Side-chain swaps in an antibody Fv modelled against a bacterial lipoyl-binding domain-containing protein

The target was a bacterial lipoyl-binding domain-containing protein, with the sequence: MAMESVPVVVPQMGVVEEFVLLEWLVNDGSTVSEGQPLASIETEKTELEVESPANGQLQVLRHPSPESIQIGEPLANIISGSQ

The starting Fv, numbered sequentially along its heavy (H:) and light (L:) chains, was: VH: QVQLPESGPRLVKPSETLSLTCSVSGESISSSNYEWTWIRQHPGKGLEWIGNIDYIGSIKYSPSLKTRLTISIDTSKNQFYLRLNSATAADTAVYYCARRKLEPIDKNYYDFGMDVWGQGTTVTVSS VL: DIVMTQSPLSLPVTPGEPASISCRSSQSLLFTNGDNYLDWYLQKPGQSPQLLIYLASNRASGVPDRFSGSGSGTYFTLKISRVEAEDVGVYYCMQQMKPSRTFGQGTKVEIK

A model of the two together, with the target as the first chain:
């Protein structure tokens, strides 16, 4: 039995290079489903929600703060263990 | 009790690399609740932020030092590091490491600032 | 970078009297969560800096209640309601709004 880890990242969106994490919509450690909104972010163009890429348990890596985060840096992991 | 002693050579020759270690005791450096920070203070001057690193290795650098600066972390040794290449006399300062504390409350986090500081180590860059 | 400007730069005080230090930022330090990302630090003679106030108005653990912080946006104040001899040192404000953190120039508080 292996634990799988899928990173929660904001994918490339044209020329957007960075964003600000505004808030987590679910608690650290919560069970989440693929497609579920996890966090709200702000880019230079708009506010967006980041959705879970998989089913599993949320492991938060980043805190809401005014500091910018680079596109591609993980905000969290989704941890799944079969069985 | 958390302590952050700084260590490294006190005298560095111009053009050589300034290398410092911050050893974290009383706390795991791997906690997602903390960022690990380098600050310096030039003789008779105020405080200058150098950069910080978190437990997964995400780094922010001072723009003025970025081209010469490397910050790294070794979680197995509970240490983080400062390397500043091509040292000049302008790099003479007291160097501090500090911990920035973030604490989760529900789905939000509270930023408690730099709540623990090392004792500081003086580095002189001179011929 | 966000420029942090402190006033006054030197503050002679008499024990038992109040003191006030201001800090102005070139950009707003107010984040969407309603917090202002402004800290105050004290560096006593010969010591490392210590945190006094975080998020503009919250006292750090162990800080006496004679210290208080206030302000929002671009203007902030640290007040000491009754100065004691142990309060001498250099006070710094620092913004944590942007990754390039910046400190004020410092305010030296000393007994007159």
């Amino acid at each position: 039995m292996a634990m799988e880890s899928v990173p929660v990242v904001v994918p490339q969106m044209g020329v957007v290079e960075e964003f600000v994490l505004l808030e987590w919509l679910v608690n650290d450690g919560s069970t989440v489903s693929e497609g579920q909104p996890l966090a709200s972010i702000e880019t230079e163009k708009t506010e967006l929600e980041v959705e879970s890429p998989a089913n599993g348990q949320l492991q938060v890596l980043r805190h809401p703060s005014p500091e910018s985060i680079q596109i591609g840096e993980p905000l969290a992991n989704i941890i799944s263990g079969s069985q | 009790q958390v302590q952050l002693p700084e260590s490294g050579p006190r005298l560095v020759k111009p053009s050589e690399t300034l290398s410092l270690t911050c050893s974290v005791s009383g706390e795991s450096i791997s906690s997602s609740n903390y960022e690990w920070t380098w600050i310096r203070q030039h003789p008779g001057k105020g405080l200058e932020w150098i950069g910080n690193i978190d437990y997964i290795g995400s780094i922010k650098y001072s723009p003025s030092l970025k081209t010469r600066l490397t910050i790294s972390i070794d979680t197995s040794k509970n240490q983080f590091y400062l390397r500043l290449n091509s040292a000049t006399a302008a790099d003479t300062a007291v160097y501090y490491c500090a911990r920035r504390k973030l604490e989760p409350i529900d789905k939000n986090y509270y930023d408690f600032g730099m709540d623990v500081w090392g004792q500081g180590t003086t580095v002189t860059v001179s011929s | 970078d966000i420029v942090m400007t402190q006033s006054p730069l030197s503050l002679p005080v008499t024990p038992g009297e109040p003191a006030s230090i201001s800090c102005r930022s070139s950009q707003s330090l107010l984040f969407t969560n309603g917090d202002n990302y402004l800290d105050w630090y004290l560096q006593k003679p010969g010591q490392s800096p210590q945190l006094l106030i975080y998020l503009a108005s919250n006292r750090a653990s162990g800080v006496p209640d004679r210290f208080s912080g206030s302000g929002s946006g671009t203007y902030f104040t640290l007040k000491i309601s009754r100065v004691e001899a142990e309060d001498v040192g250099v006070y710094y404000c620092m913004q944590q709004m942007k990754p390039s953190r910046t400190f004020g120039q410092g305010t030296k508080v000393e007994i007159k």

All structures and outcomes were computed rather than measured, each effect coming from a comparison of predicted interfaces.

Trial 1 combined H:Tyr109→Leu in CDR-H3, L:Tyr37→Leu in CDR-L1 and L:Arg101→Val in CDR-L3. The starting design had no reliable placement on the target, so the old residues had no assignable partners. The calculation disfavored the set. The variant's placement was also uncertain, leaving the result unexplained.

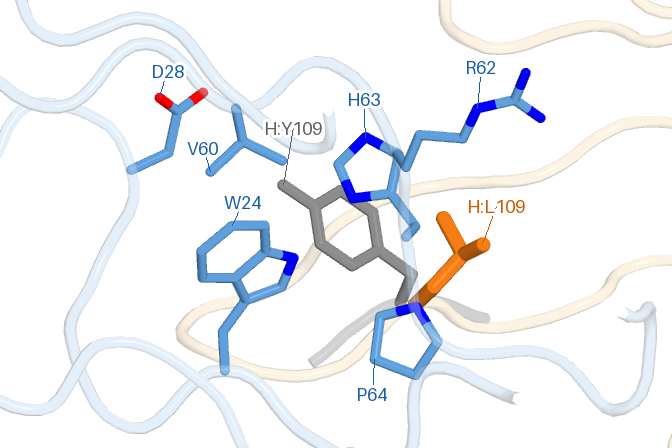
H:Tyr109→Leu with target Trp24, Asp28, Val60 and Arg62 to Pro64, showing the old side chain in gray, the new in orange and the target in blue. In every panel, a dashed line is a polar contact in that particular model; the text follows the consensus of the predictions, so the two can differ.

Trial 2 made the CDR-H3 swap H:Lys107→Pro, again at a position with no assignable contacts. The prediction was essentially unchanged. The binding mode stayed unresolved, and the starting design remained the current lead.

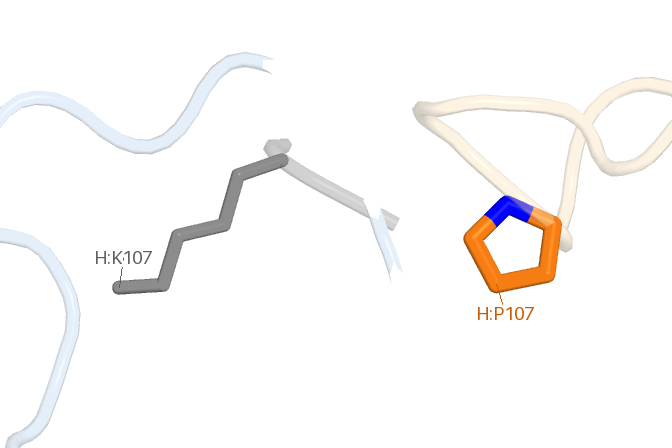
H:Lys107→Pro, with the old binder overlaid on the new pose and no target residue within drawing range.

Trial 3 introduced H:Ile56→Leu in CDR-H2, where the isoleucine's partners were likewise unknown. This was a predicted gain and became the current lead. The complex now had a credible pose, with the leucine against target Leu61 and Arg62. Moving the branch point away from the backbone may have let the side chain fit better against these residues' nonpolar carbons.

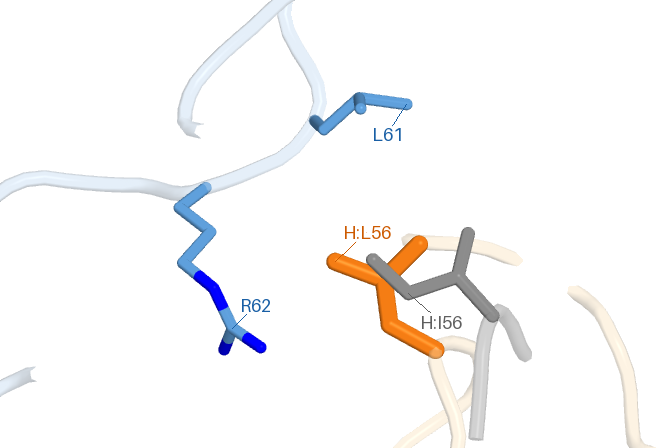
H:Ile56→Leu beside target Leu61 and Arg62.

Trial 4 joined H:Arg100→Lys and H:Ile105→Arg in CDR-H3 with L:Thr32→Ser in CDR-L1. H:Arg100 had formed a salt bridge with target Glu67, H:Ile105 had no persistent partner, and L:Thr32 grazed target Leu22. The calculation favored the combination, and all three were kept. The lysine preserved the salt bridge, the serine still grazed Leu22, and the new arginine found no partner. Nearby, H:Asn108 gained packing on target Glu23 and Pro64 and a hydrogen bond to the Trp24 backbone, while H:Tyr109 left target His63. A rearranged CDR-H3 may explain the gain, but no single swap could be credited.

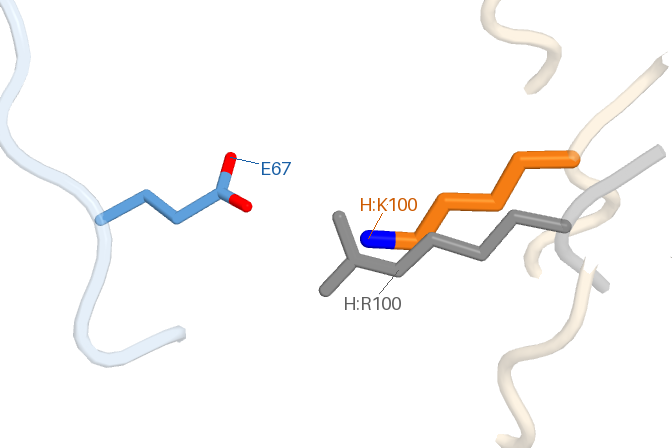
H:Arg100→Lys beside target Glu67.

Trial 5 tested H:Tyr55→Ser in CDR-H2, H:Lys107→Thr and, in CDR-L1, L:Phe31→Tyr. H:Tyr55 had brushed target Leu61, H:Lys107 lay along target Trp24 to Asn27, and L:Phe31 covered target Val20, Leu22, Ser65 and Pro66. A large predicted loss followed. The pose became unreliable, perhaps because two side chains were shortened, or because a hydroxyl was added at a mostly nonpolar patch.

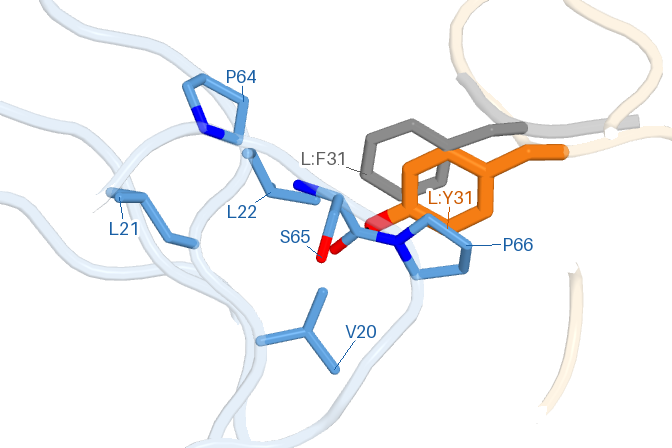
L:Phe31→Tyr with target Val20 to Leu22 and Pro64 to Pro66.

Trial 6 made L:Ser100→Pro at a CDR-L3 position with no lasting target contact. The swap was favored and joined the current lead. The proline made no lasting contact either, so any benefit was probably indirect, such as stiffening the loop next to L:Arg101.

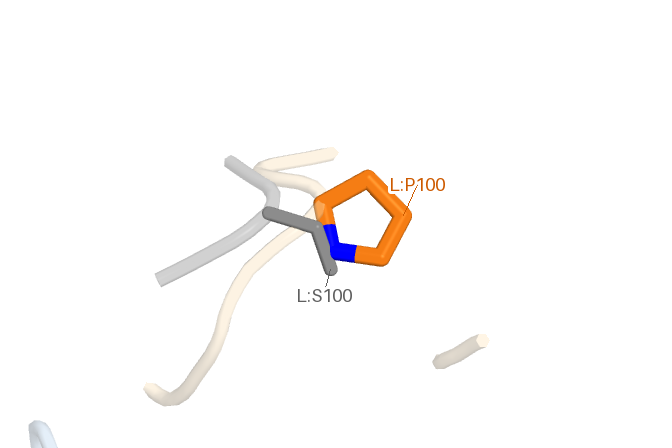
L:Ser100→Pro, with no target residue near enough to draw.

Trial 7 combined H:Ser58→Arg in CDR-H2, H:Leu102→Asp in CDR-H3 and L:Phe31→Leu. H:Ser58 had lightly touched target Arg62 and Glu73, H:Leu102 had no stable partner, and L:Phe31 rested on target Val20, Leu22 and Pro64 to Pro66. The calculation strongly disfavored the variant. No dependable pose remained. A positive charge near Arg62, an acid near an already acidic target and the missing aromatic ring were all possible causes.

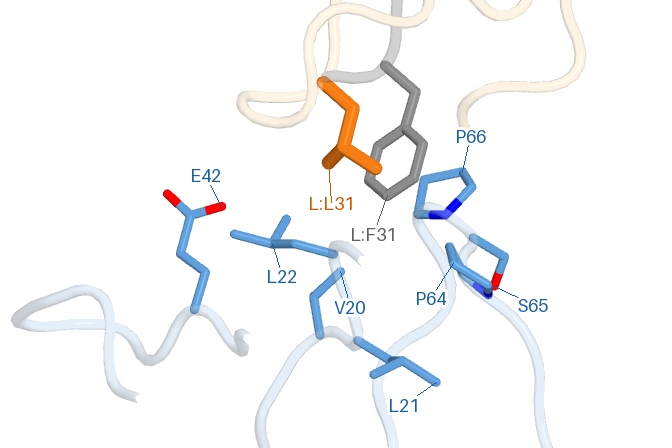
L:Phe31→Leu with target Val20 to Leu22, Glu42 and Pro64 to Pro66.

Trial 8 changed that unengaged leucine alone, as H:Leu102→Val. The result was a predicted loss. Valine also lacked a partner, but H:Asn108 lost its hold on target Glu23, Trp24 and Pro64, and H:Tyr109 moved onto Pro64. The β-branched side chain may have reshaped CDR-H3 without supplying a contact of its own.

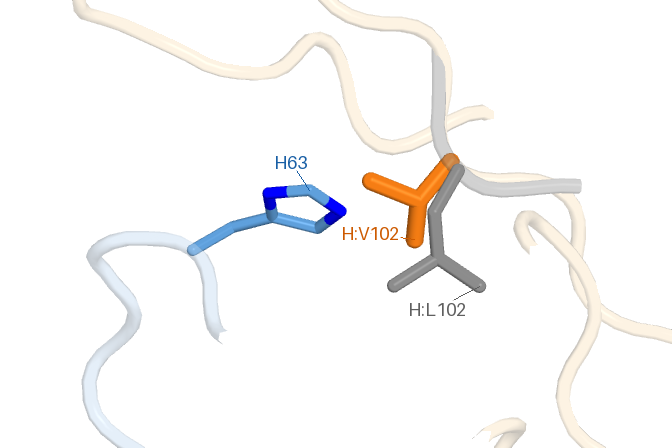
H:Leu102→Val near target His63.

Trial 9 made H:Lys107→Tyr, replacing a lysine that lay against target Trp24, Val26 and Asn27. It was disfavored by the calculation. The tyrosine touched the same residues, so the contacts did not explain the difference.

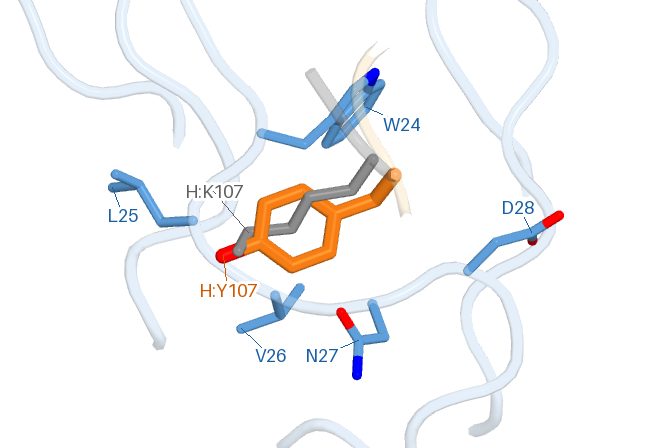
H:Lys107→Tyr alongside target Trp24 to Asp28.

Trial 10 paired H:Leu102→Arg with H:Asn108→Tyr in CDR-H3. The leucine had been unengaged, whereas the asparagine packed on target Glu23 and Pro64 and hydrogen-bonded to the Trp24 backbone. The pair gave a predicted loss. The arginine formed a salt bridge with target Glu67 but sat close to the positive Arg62, and the tyrosine kept only Pro64. H:Tyr109 replaced H:Tyr110 at target His63 and Pro64, and H:Ser58 bonded to target Glu73. Charge repulsion and lost contacts may have outweighed these additions.

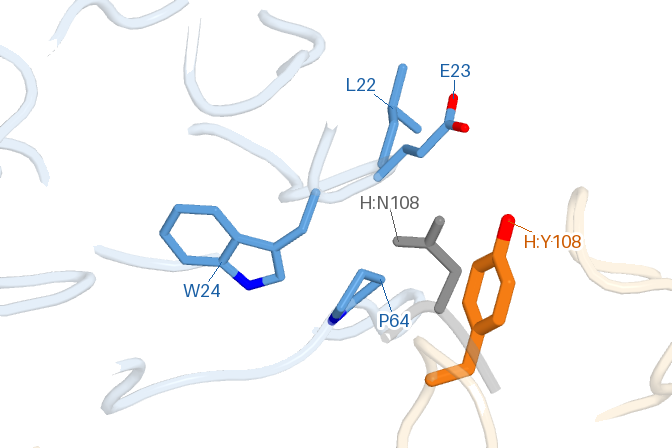
H:Asn108→Tyr with target Leu22, Glu23, Trp24 and Pro64.

Trial 11 altered CDR-L1 with L:Ser32→Asp and L:Tyr37→Gly. The serine had skimmed target Leu22, and the tyrosine packed against target Pro66. The predicted loss was large. The Fv could no longer be placed reliably. Aromatic rings pack well on proline, so removing this one was a plausible cause, as was bringing a charge next to Leu22.

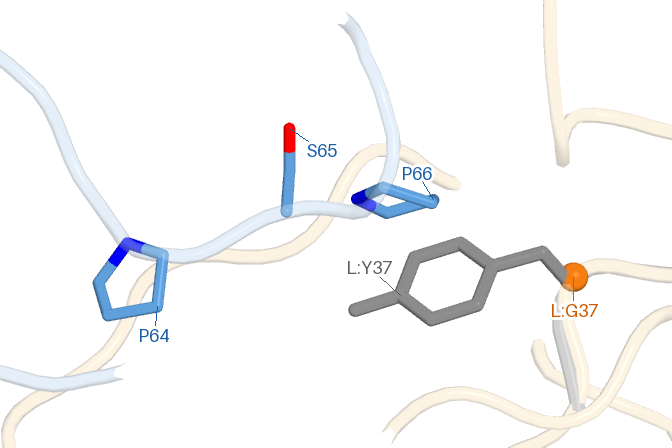
L:Tyr37→Gly, with the variant overlaid on the earlier pose, near target Pro64, Ser65 and Pro66.

Trial 12 made L:Arg101→Pro, at an arginine that packed against target Glu67 and formed a salt bridge with it. The calculation disfavored this swap. Proline made no sustained contact, H:Lys60 lost its hydrogen bond to the target Ser68 backbone, and H:Tyr55 shifted from target Leu61 to Arg62 and His63. The charge pair had probably helped hold the Fv in position.

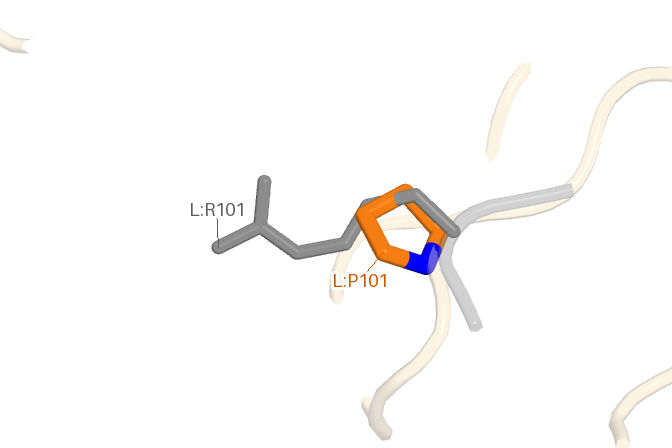
L:Arg101→Pro, with the old binder overlaid on the new pose and no target residue in range.

Trial 13 combined H:Leu102→Ser with H:Lys107→Pro. The leucine still had no partner, and the lysine lay on target Trp24, Val26 and Asn27. Together they were favored, and both entered the current lead. The serine hydrogen-bonded to target His63, while H:Pro107 and H:Asn108 no longer engaged the target. Instead, H:Pro104 settled on target Leu61 and Arg62, and H:Ser58 bonded to target Glu73. CDR-H3 appeared to have traded the Trp24 region for a better site. The proline had been neutral in trial 2, but in a design without a defined pose, so the credit could not be divided.

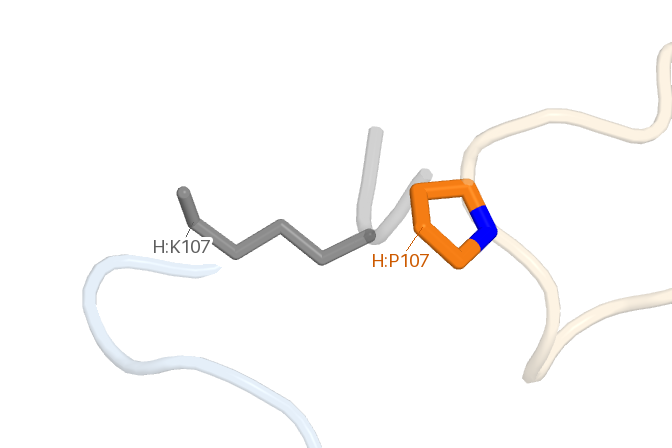
H:Lys107→Pro, with the old binder overlaid on the new pose and no target residue close enough to show.

Trial 14 made H:Glu103→Gly in CDR-H3, where the glutamate had no regular partner. A predicted gain resulted, and the glycine was carried forward. It only brushed target His63, but H:Arg105 gained a hydrogen bond to the target Val60 backbone. Greater backbone freedom, or one less negative charge near an acidic target, may have let the loop approach more closely.

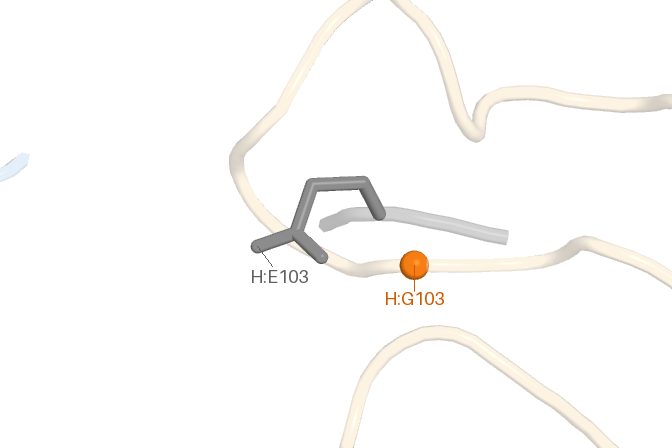
H:Glu103→Gly, with no target residue within drawing range.

Trial 15 introduced H:Tyr110→Asn, at a CDR-H3 ring that packed on target His63. The swap was disfavored. Asparagine did not maintain the contact, and H:Pro104 came away from target Leu61 and Arg62, suggesting that the ring had also supported the rest of the loop.

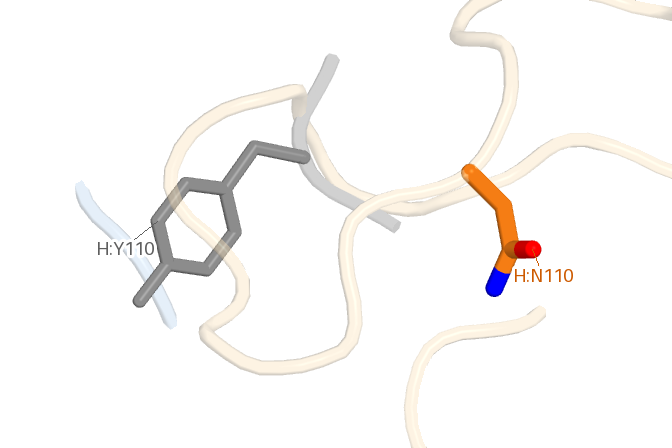
H:Tyr110→Asn, with the old binder overlaid on the new pose and no target residue near enough to draw.

Trial 16 paired H:Leu56→Ser with L:Phe31→Leu. H:Leu56 had rested on target Arg62, and L:Phe31 on target Val20, Leu22, Ser65 and Pro66. This brought a large predicted loss. The pose shifted, and although L:Leu31 retained the same partners, the serine had none. Also lost were the salt bridge from H:Asp54 to Arg62 and the hydrogen bonds from H:Ser58 and H:Lys60. New bonds to target Leu22, Glu42 and His63 apparently did not compensate. The pattern suggested a loosened CDR-H2, though neither swap was tested alone.

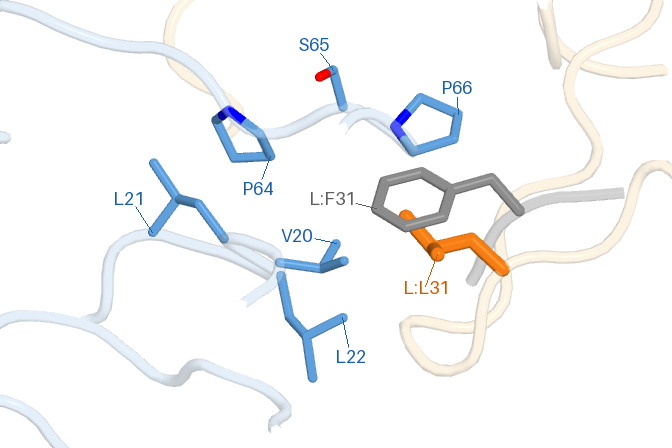
L:Phe31→Leu with target Val20 to Leu22 and Pro64 to Pro66.

Trial 17 made H:Tyr55→Met, replacing a residue that hydrogen-bonded to the target Leu61 backbone. The calculation weighed heavily against it. Methionine found no steady partner, H:Ser58 lost target Glu73, H:Pro104 lost Leu61 and Arg62, and H:Glu35 came near the like-charged target Glu67. The rigid ring and its hydroxyl had probably anchored this region in a way a flexible thioether could not.

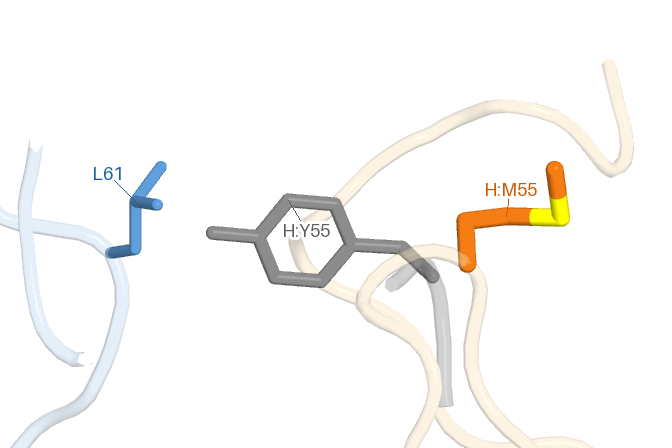
H:Tyr55→Met beside target Leu61.

The best design was that of trial 14, which had a confidently modelled interface and was strongly favored over the start. It carried H:Ile56→Leu, H:Arg100→Lys, H:Leu102→Ser, H:Glu103→Gly, H:Ile105→Arg, H:Lys107→Pro, L:Thr32→Ser and L:Ser100→Pro.

Its sequence was: VH: QVQLPESGPRLVKPSETLSLTCSVSGESISSSNYEWTWIRQHPGKGLEWIGNIDYLGSIKYSPSLKTRLTISIDTSKNQFYLRLNSATAADTAVYYCARKKSGPRDPNYYDFGMDVWGQGTTVTVSS VL: DIVMTQSPLSLPVTPGEPASISCRSSQSLLFSNGDNYLDWYLQKPGQSPQLLIYLASNRASGVPDRFSGSGSGTYFTLKISRVEAEDVGVYYCMQQMKPPRTFGQGTKVEIK

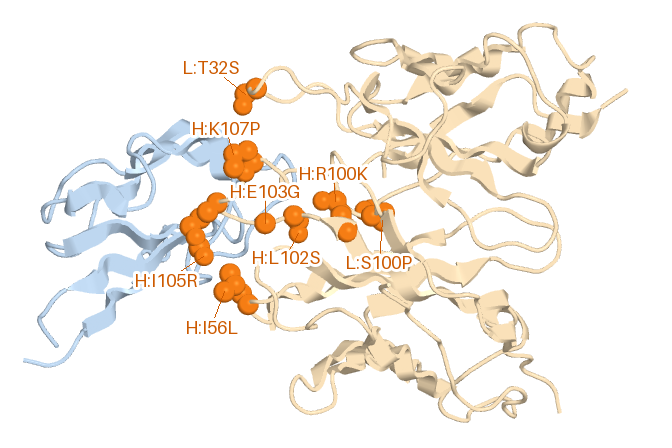
The final complex, with the target in pale blue, the binder in pale orange and side chains differing from the start as orange spheres.

Overall, the predictions favored a binder that followed the target from Val60 to Ser68 and also covered Val20 and Leu22. Single swaps supported a hydrogen-bonding tyrosine at H:55 for the Leu61 backbone, leucine at H:56 against Arg62, an aromatic ring at H:110 on His63 and a positive side chain at L:101 for Glu67. The final model also paired H:Asp54 with Arg62 and H:Arg105 with Asp28, with hydrogen bonds from H:Ser58 to Glu73 and from H:Lys60 to the Ser68 backbone. Nonpolar packing came from H:Pro104 on Val60 to Arg62, L:Pro99 on Glu67, and L:Phe31, L:Tyr37 and L:Met97 around Pro66.

Away from the main contacts, the calculation favored glycine at H:103, proline at L:100, and serine at H:102 together with proline at H:107. It disfavored valine at H:102, tyrosine at H:107 and removal of the side chains at H:55, H:110 or L:101. On the weaker evidence of combined swaps, it also argued against replacing L:Phe31 or L:Tyr37, shortening H:Leu56, or placing positive charge beside target Arg62.